The surface this nanobody covers lies toward the C-terminal end of its target, sugar fermentation stimulation protein B from Gammaproteobacteria. There, short helices and their neighboring loops present a patch of aromatic and aliphatic side chains bordered by charged ones.

The target's sequence is: MSDVNSKGSQKKGQLSSTEKNWHRADIIAAIRKQGTTLSELSRQAGLHQRTLYNVLERPWSKAEKIVSDCIGVPVEEIWPERYKSQLMKEK

The starting nanobody is: EVQLVESGGGLVQPGGSLTLSCAASGFTSSIAVMAWYRQAPGKKRELVAYITSGGSTDYMKSVKGRFTISRDNAKNSVYLQMNSLRAEDTAVYYCAAISSDDDDRYWGQGTLVTVSS

Folding the sequences together gives this model.
């Protein structure tokens, strides 16, 4: 039971932005602009070098925070769709 | 220890206004989303409004234009300004928060709002 949509609105200019997750390429580029890589972040977290890449495919709150801290952007700004889903859980 | 403490509920006449407040404490990471839910007698708890740390908001249809959510990130507090209150707004209102680093949604104990003449 979500009320996140703005149905029937003529406020089109304000609502043309459907909040979407960042594209995976933009996330990777943002990490590289900080002077590191997703593989390096994975190793620094004590994980296999490919493991952190799973954050690009599915929700994983701890990995999301690692990426967020690296690039300086809040997790809910990088992955807004994931946080909307969490708000709608019955439990 | 995480705590969410609501305040500001009460009895108000139709057409009146009320401000709910919720203070969060005990979070070790930033709070990604703060929200208000409500539960009327005999009904399921429903999301009323939410606000992200960056200030993005959304509202359930029946309160849009009447209710305004806001937050103060420095105080880890969220507010709900409720205007033009109607009898159907009568409910227990719950504050909720989602931390940036875990999967859990944290809840307050609720504050009762009664809209009645």
């Amino acid at each position: 039971m979500s009320d996140v949509n703005s149905k029937g609105s003529q406020k089109k200019g304000q609502l043309s932005s459907t909040e979407k997750n960042w594209h995976r390429a933009d996330i990777i580029a943002a990490i590289r602009k900080q002077g590191t890589t997703l593989s390096e972040l994975s190793r620094q977290a004590g994980l296999h070098q490919r493991t952190l890449y799973n954050v690009l495919e599915r929700p994983w709150s701890k990995a999301e925070k690692i990426v967020s801290d690296c690039i300086g952007v809040p997790v809910e700004e990088i992955w807004p769709e994931r946080y909307k889903s969490q708000l709608m859980k019955e439990k | 220890e995480v705590q969410l403490v609501e305040s500001g509920g009460g009895l108000v006449q139709p057409g009146g206004s009320l401000t709910l407040s919720c203070a969060a404490s005990g979070f070790t990471s930033s709070i990604a989303v703060m929200a208000w839910y409500r539960q009327a007698p005999g009904k399921k708890r429903e999301l009323v409004a939410y606000i992200t740390s960056g200030g993005s908001t959304d509202y359930m249809k029946s309160v849009k234009g009447r209710f305004t959510i806001s937050r103060d990130n420095a105080k880890n507090s969220v507010y709900l300004q409720m205007n033009s209150l109607r009898a159907e707004d009568t409910a227990v209102y719950y504050c909720a928060a989602i931390s940036s680093d875990d999967d859990d949604r944290y809840w307050g104990q609720g504050t009762l709002v009664t809209v009645s003449s």

All structures and outcomes here are computed rather than measured, with each mutation's effect inferred from how a prediction rates the interface. Numbering runs sequentially along each chain, not by an antibody scheme. Mutations are always in the binder, and each mutant is compared with the parent, the best design so far.

What happens with S to R at position 53 and S to V at position 99? In CDR2, S53 hydrogen-bonds to target E76, while S99 in CDR3 grazes target Y83. Computed binding goes up, and this mutant becomes the parent. R53 forms a salt bridge with E76 and V99 has no lasting contact, so the charge pair is the likelier cause, though neither mutation is made alone.

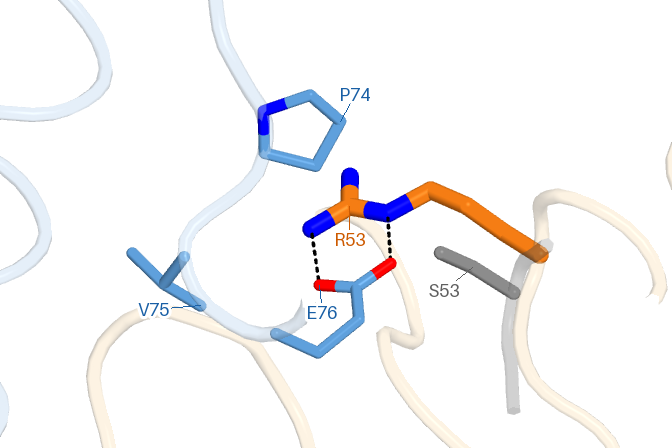
S to R at position 53 beside target P74, V75 and E76, with the old side chain gray, the new one orange and target residues blue. Only one of the repeated predictions is pictured each time, with dashes for its possible hydrogen bonds; only those that persist from model to model count as bonds in the text.

How about D to T at position 102 with D to G at position 103? In CDR3, D102 brushes target S61 and Q86, while D103 hydrogen-bonds to S61 and, through its backbone, to Q86. The predicted effect is negative. Glycine keeps the backbone bond but has no side chain to offer S61, and T102 only skims that serine, so the missing hydrogen bond may be the cost.

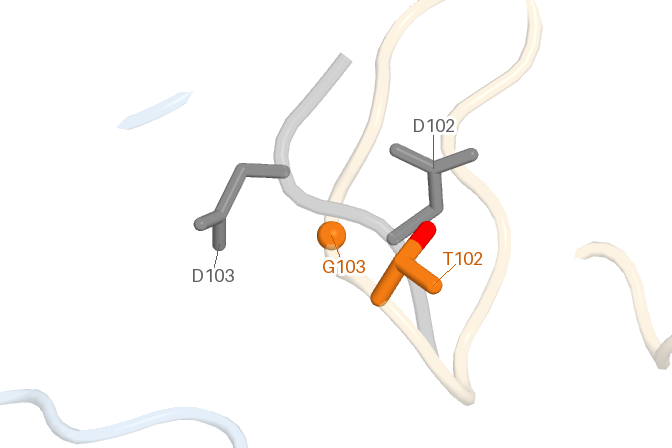
D to T at position 102 and D to G at position 103, with the old binder laid onto the new pose.

What about D to E at position 58, D to V at position 101 and D to L at position 103? These aspartates respectively bond to target S16, rest against target K65, and bond to target S61 and Q86. The combination is expected to hurt. V101 still meets K65 and L103 keeps the backbone bond to Q86, but E58 finds no regular partner. Losing the bonds to both serines is a plausible reason.

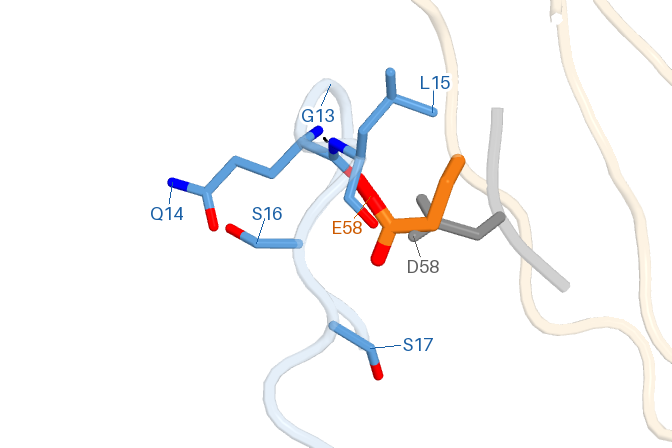
D to E at position 58, near target G13 through S17.

What follows from D to L at position 58 and D to Q at position 102? D58 hydrogen-bonds to target S16, and D102 lies just within reach of target S61 and Q86. The result is a large predicted loss. No reliable binding arrangement emerges, so contacts cannot explain it, although leucine's side chain could not make the bond to S16.

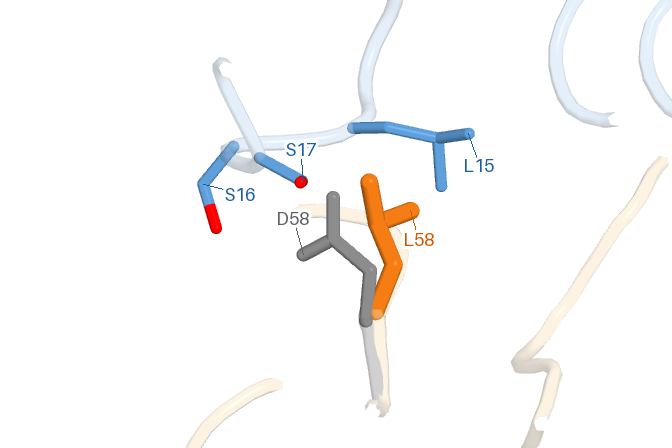
D to L at position 58, laid onto the parent's pose near target L15, S16 and S17.

How does the complex respond to R to S at position 53 and I to V at position 98? R53 pairs with target E76, and I98 in CDR3 nestles against target Y83, Q86 and L87. Computed binding goes down. Serine trades the salt bridge for a hydrogen bond, while the shorter valine reaches only Y83. Either could be responsible.

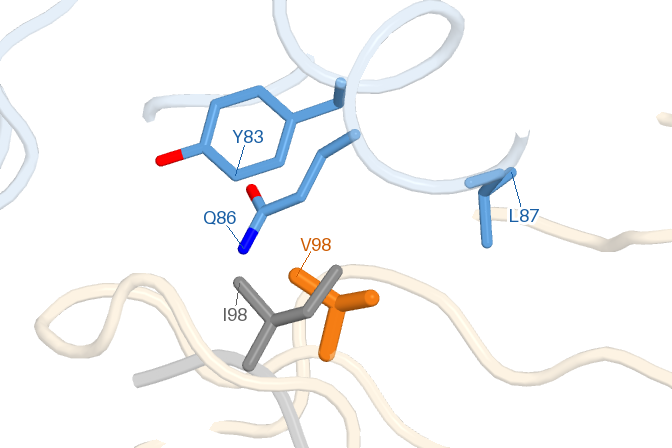
I to V at position 98, with target Y83, Q86 and L87.

What do A to K at position 32 and T to H at position 52 do? A32 in CDR1 and T52 in CDR2 both sit against target E76. The pair is predicted to destabilize the complex severely, and the binder can no longer be placed with confidence. Bulkier side chains may crowd this spot, but there are no dependable contacts to confirm that.

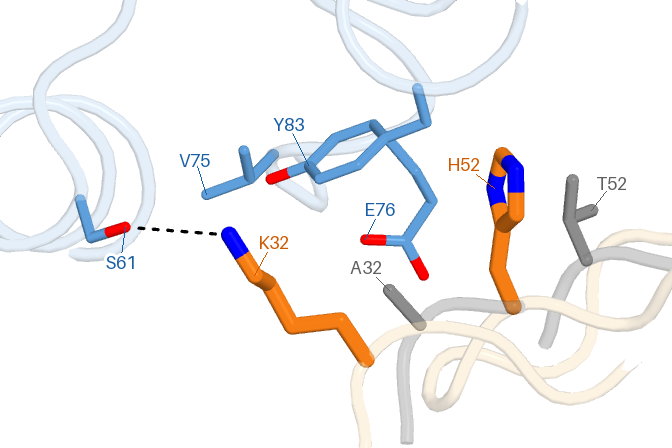
A to K at position 32 and T to H at position 52, with target S61, V75, E76 and Y83.

What if D to E at position 58 comes with D to A at position 101? D58 bonds to target S16, and D101 leans on target K65. This is a predicted gain, and both mutations carry forward. The binder shifts: E58 forms a salt bridge with target K84, A101 tucks against target R82 and Y83, and binder D102 takes over from D103 in bonding to target S61. E58 makes no such bridge alongside V101 and L103, so its longer reach probably pays off only when CDR3 sits suitably.

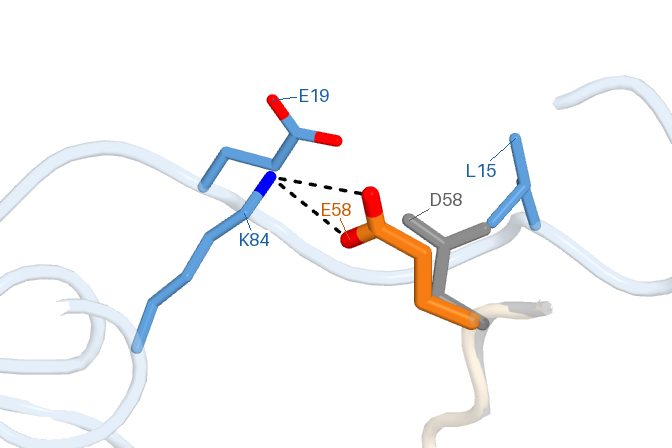
D to E at position 58, with target L15, E19 and K84 and the old binder laid onto the new pose.

Where do E to D at position 58 and A to Q at position 101 lead? E58 pairs with target K84, and A101 touches target R82 and Y83. They lead to a predicted loss. In a shifted pose, D58 bonds to target S16 and S17, while Q101 meets target P59 and Y83 and bonds to target E64. These contacts apparently fail to replace the salt bridge and alanine's close fit.

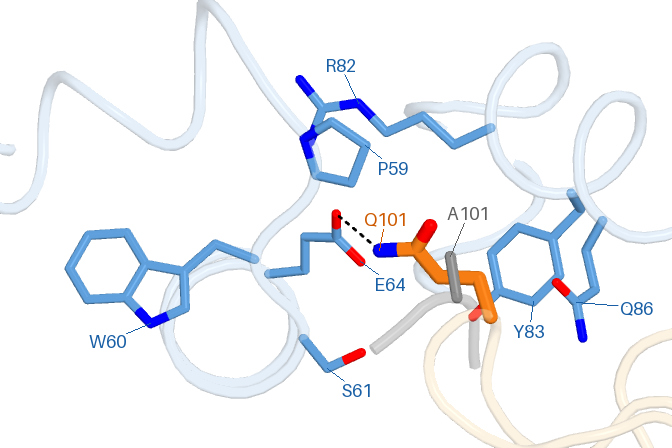
A to Q at position 101, among target P59, W60, S61, E64, R82, Y83 and Q86.

What comes of A to S at position 35, T to M at position 52 and R to L at position 105? A35 grazes target L87, and T52 contacts target E76. R105 in CDR3 lies along target Q86 and K89 and bonds to the backbone of L87 and K89. The predicted effect is negative. S35 and M52 keep the same partners, but the pose moves and L105 meets target E90 instead. Leucine's side chain cannot donate hydrogen bonds, which likely contributes.

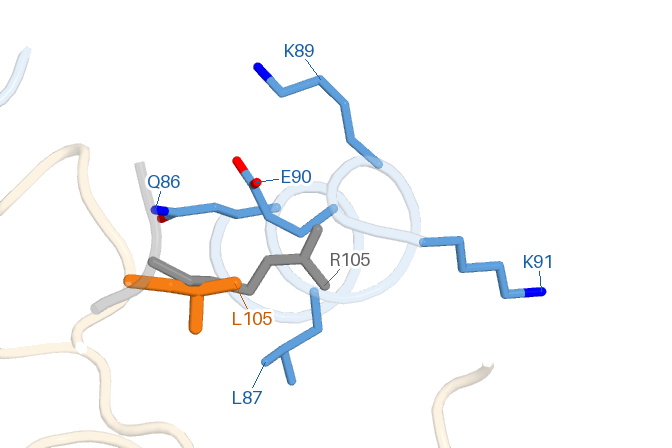
R to L at position 105, beside target Q86, L87, K89, E90 and K91.

What is the effect of R to S at position 53, A to D at position 101 and D to T at position 102? R53 pairs with target E76, and A101 rests against target R82 and Y83. D102 now sits against target P59, W60 and S61, bonding to the serine's side chain and backbone. Computed binding drops steeply. The mutant settles into no trustworthy pose, so the cause is unclear, though disturbing three points of attachment at once may be too much.

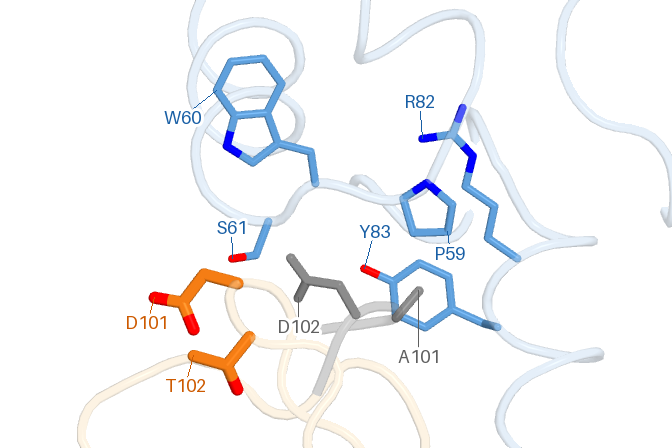
D to T at position 102 and A to D at position 101, laid onto the parent's pose with target P59, W60, S61, R82 and Y83.

And D to L at position 102 together with R to L at position 105? D102 grips the target loop around S61, while R105 holds the target backbone at L87 and K89. Computed binding falls. L102 touches only target P59 and L105 only target Q86, suggesting that greasy contact is a poor substitute for these hydrogen bonds.

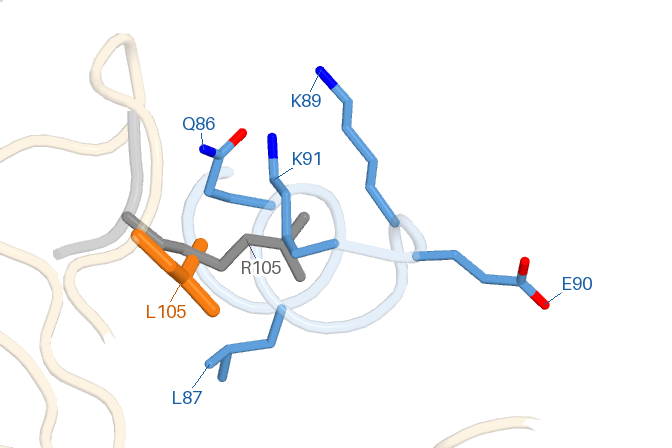
R to L at position 105, with target Q86, L87, K89, E90 and K91.

How do V to T at position 33 and D to H at position 104 fare? V33 in CDR1 lies against target Y83 and L87, while D104 only brushes target Q86. They are expected to hurt. T33 keeps L87 but loses Y83, and H104 stays at the fringe, skimming target Q86 and K91. Threonine is about the size of valine, so the likely problem is its polar hydroxyl in a hydrophobic contact.

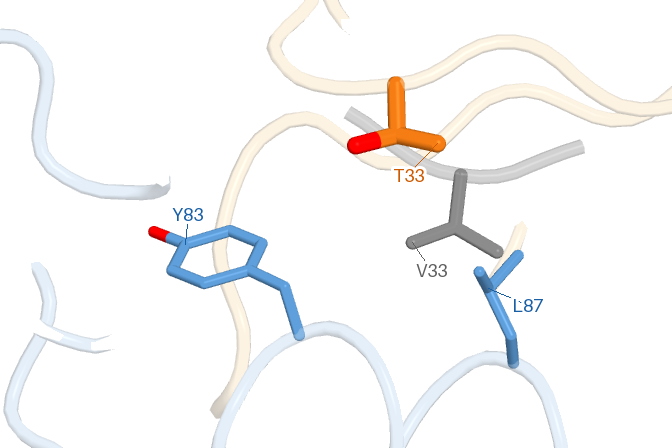
V to T at position 33, next to target Y83 and L87.

What happens with Y to V at position 50, A to Y at position 101 and D to Y at position 103? Y50 touches target L87, A101 meets target R82 and Y83, and D103 makes a backbone bond to target Q86. The mutant is predicted to destabilize the complex. V50 still reaches L87, and the new tyrosines spread over the target, Y101 bonding to its S68 and Y103 to its E64. But the pose shifts, and binder D102 loses target P59, W60 and the S61 backbone. The big rings may displace better interactions than they create.

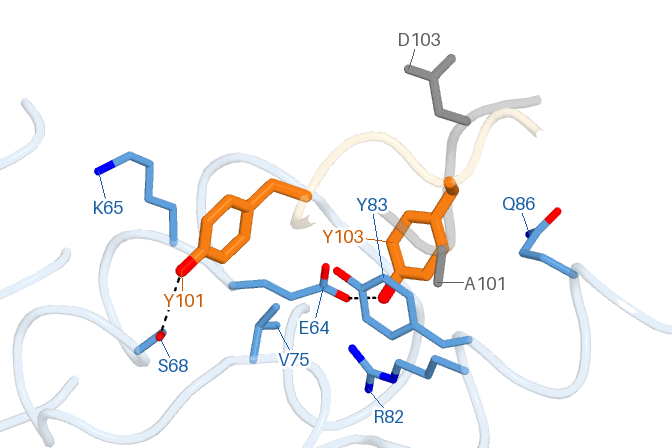
A to Y at position 101 and D to Y at position 103, with target E64, K65, S68, V75, R82, Y83 and Q86 and the old binder laid onto the new pose.

What if R to S at position 53 is paired with E to D at position 58? R53 and E58 form salt bridges with target E76 and K84, respectively. The outcome is a predicted loss. S53 hydrogen-bonds to E76, and D58 turns to target L15, S16 and S17. Both still find partners, which suggests that the two charge pairs together are worth more than the contacts replacing them.

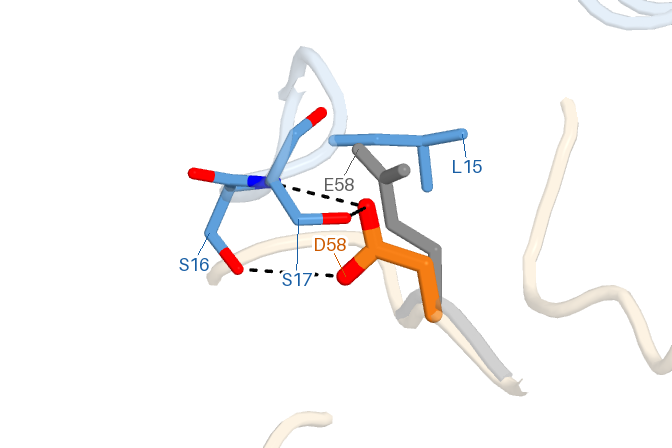
E to D at position 58, near target L15, S16 and S17, with the old binder laid onto the new pose.

Where do V to L at position 99 and D to Y at position 102 take the design? V99 grazes target Y83, and D102 lies along target P59, W60 and S61, bonding to the last. Computed binding goes down. L99 remains peripheral, while Y102 covers the same loop but bonds to the W60 backbone and target E64 in place of S61. The compact aspartate seems better suited to that serine.

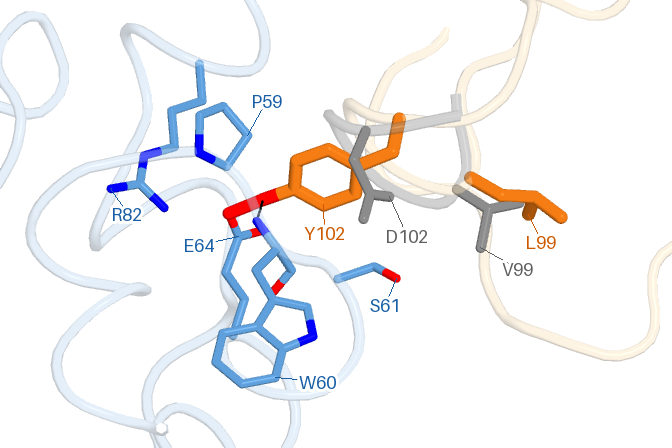
D to Y at position 102 and V to L at position 99, with target P59, W60, S61, E64 and R82.

What about Y to M at position 50, S to L at position 56 and D to G at position 102? Y50 contacts target L87, S56 has no regular partner, and D102 holds the target loop at S61. The predicted effect is strongly negative. M50 keeps L87 and L56 just reaches target L15, but the binder shifts and G102 makes only a backbone bond to target Q86. Removing the aspartate side chain, and loosening CDR3 with glycine, is the most plausible cause.

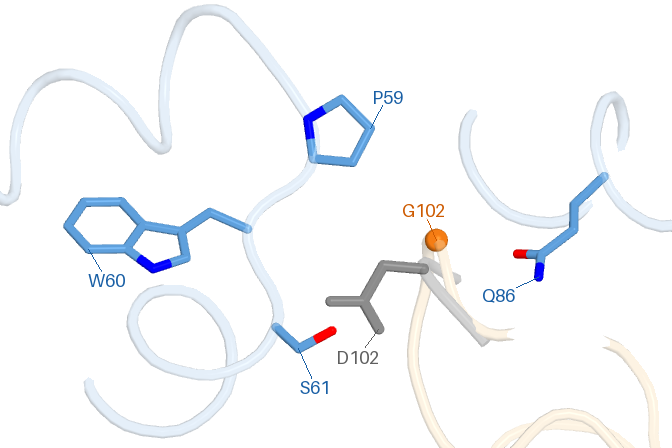
D to G at position 102, with target P59, W60, S61 and Q86.

What follows from M to S at position 34, R to S at position 53 and R to E at position 105? M34 makes no consistent target contact, R53 pairs with target E76, and R105 bonds to the backbone of target L87 and K89. The set is expected to hurt badly. No dependable pose remains to show why, although serine cannot form the salt bridge and glutamate cannot stand in for arginine as a hydrogen bond donor.

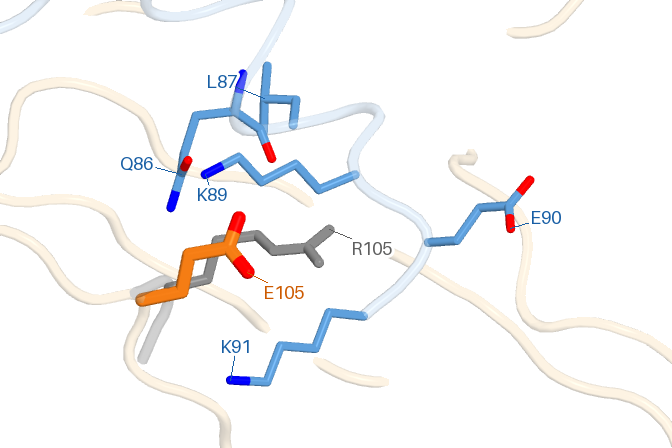
R to E at position 105, laid onto the parent's pose beside target Q86, L87, K89, E90 and K91.

How does the complex respond to A to P at position 32, T to S at position 57 and I to L at position 98? A32 touches target E76 and Y83, T57 has no lasting contact, and I98 sits against target Y83, Q86 and L87. The mutant is predicted to stabilize the complex and becomes the parent. P32 and L98 keep the same partners and S57 still has none, while binder R105 now rests against L87 rather than target Q86 and K89. The contacts do not clearly explain the gain. Proline may stiffen CDR1, or leucine may fit more snugly.

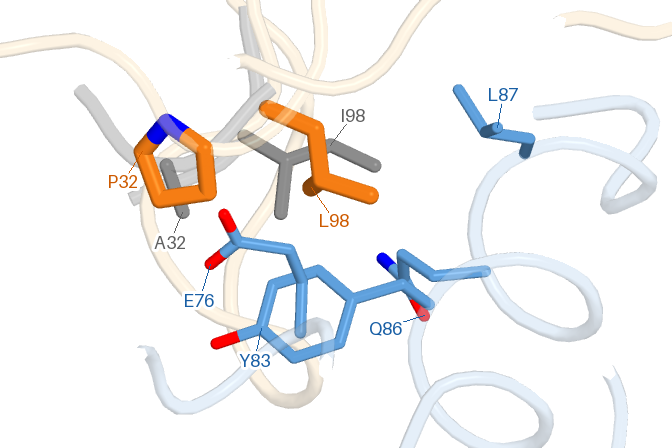
I to L at position 98 and A to P at position 32, with target E76, Y83, Q86 and L87.

What do R to D at position 53 and E to W at position 58 do? R53 pairs with target E76, and E58 with target K84. They bring a large predicted loss. In a shifted pose, D53 puts a negative charge close to E76, and W58 lies against target K84 and M88 without a charge to offer. Repulsion, added to the loss of both salt bridges, is the likely reason.

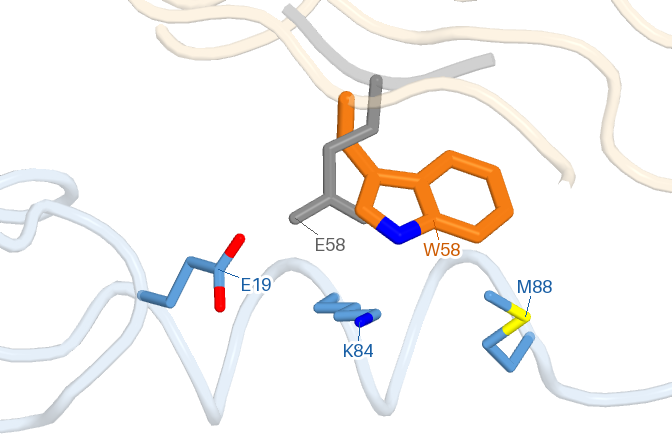
E to W at position 58, with target E19, K84 and M88.

The best design overall is the mutant that adds P32, S57 and L98 to the earlier R53, V99, E58 and A101. Its computed binding is far better than that of the starting nanobody, though its interface is predicted with only moderate confidence.

Its sequence is: EVQLVESGGGLVQPGGSLTLSCAASGFTSSIPVMAWYRQAPGKKRELVAYITRGGSSEYMKSVKGRFTISRDNAKNSVYLQMNSLRAEDTAVYYCAALVSADDDRYWGQGTLVTVSS

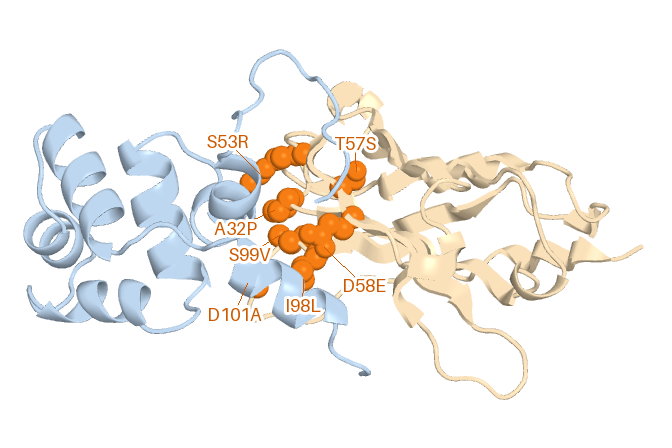
The whole final complex, with the target pale blue, the binder pale orange and the side chains that differ from the start as orange spheres.

So what does this target want from a binder? At the center, the predictions favor nonpolar cover for target Y83 and L87, supplied by binder P32, V33, Y50 and L98, with a small alanine at position 101 fitting against target R82 and Y83. Around that patch, they favor long side chains of complementary charge: arginine at position 53 for target E76 and glutamate at position 58 for target K84. Framework K44 adds a salt bridge with target E90. Hydrogen bonds secure the edges, with binder D102 holding target S61, the backbone of D103 meeting target Q86, and R105 reaching the target backbone at L87 and K89, joined at L87 by framework Y37.

The predictions disfavor a polar residue at position 33, a shorter one at 98, bulk at 32 or 101, and a negative charge at 53. Every mutant that replaces D102 or R105 is also a predicted loss. Since the mutations always come in groups, these preferences are inferences from recurring patterns, and they point toward a close-fitting hydrophobic center ringed by matched charges and well-placed hydrogen bonds.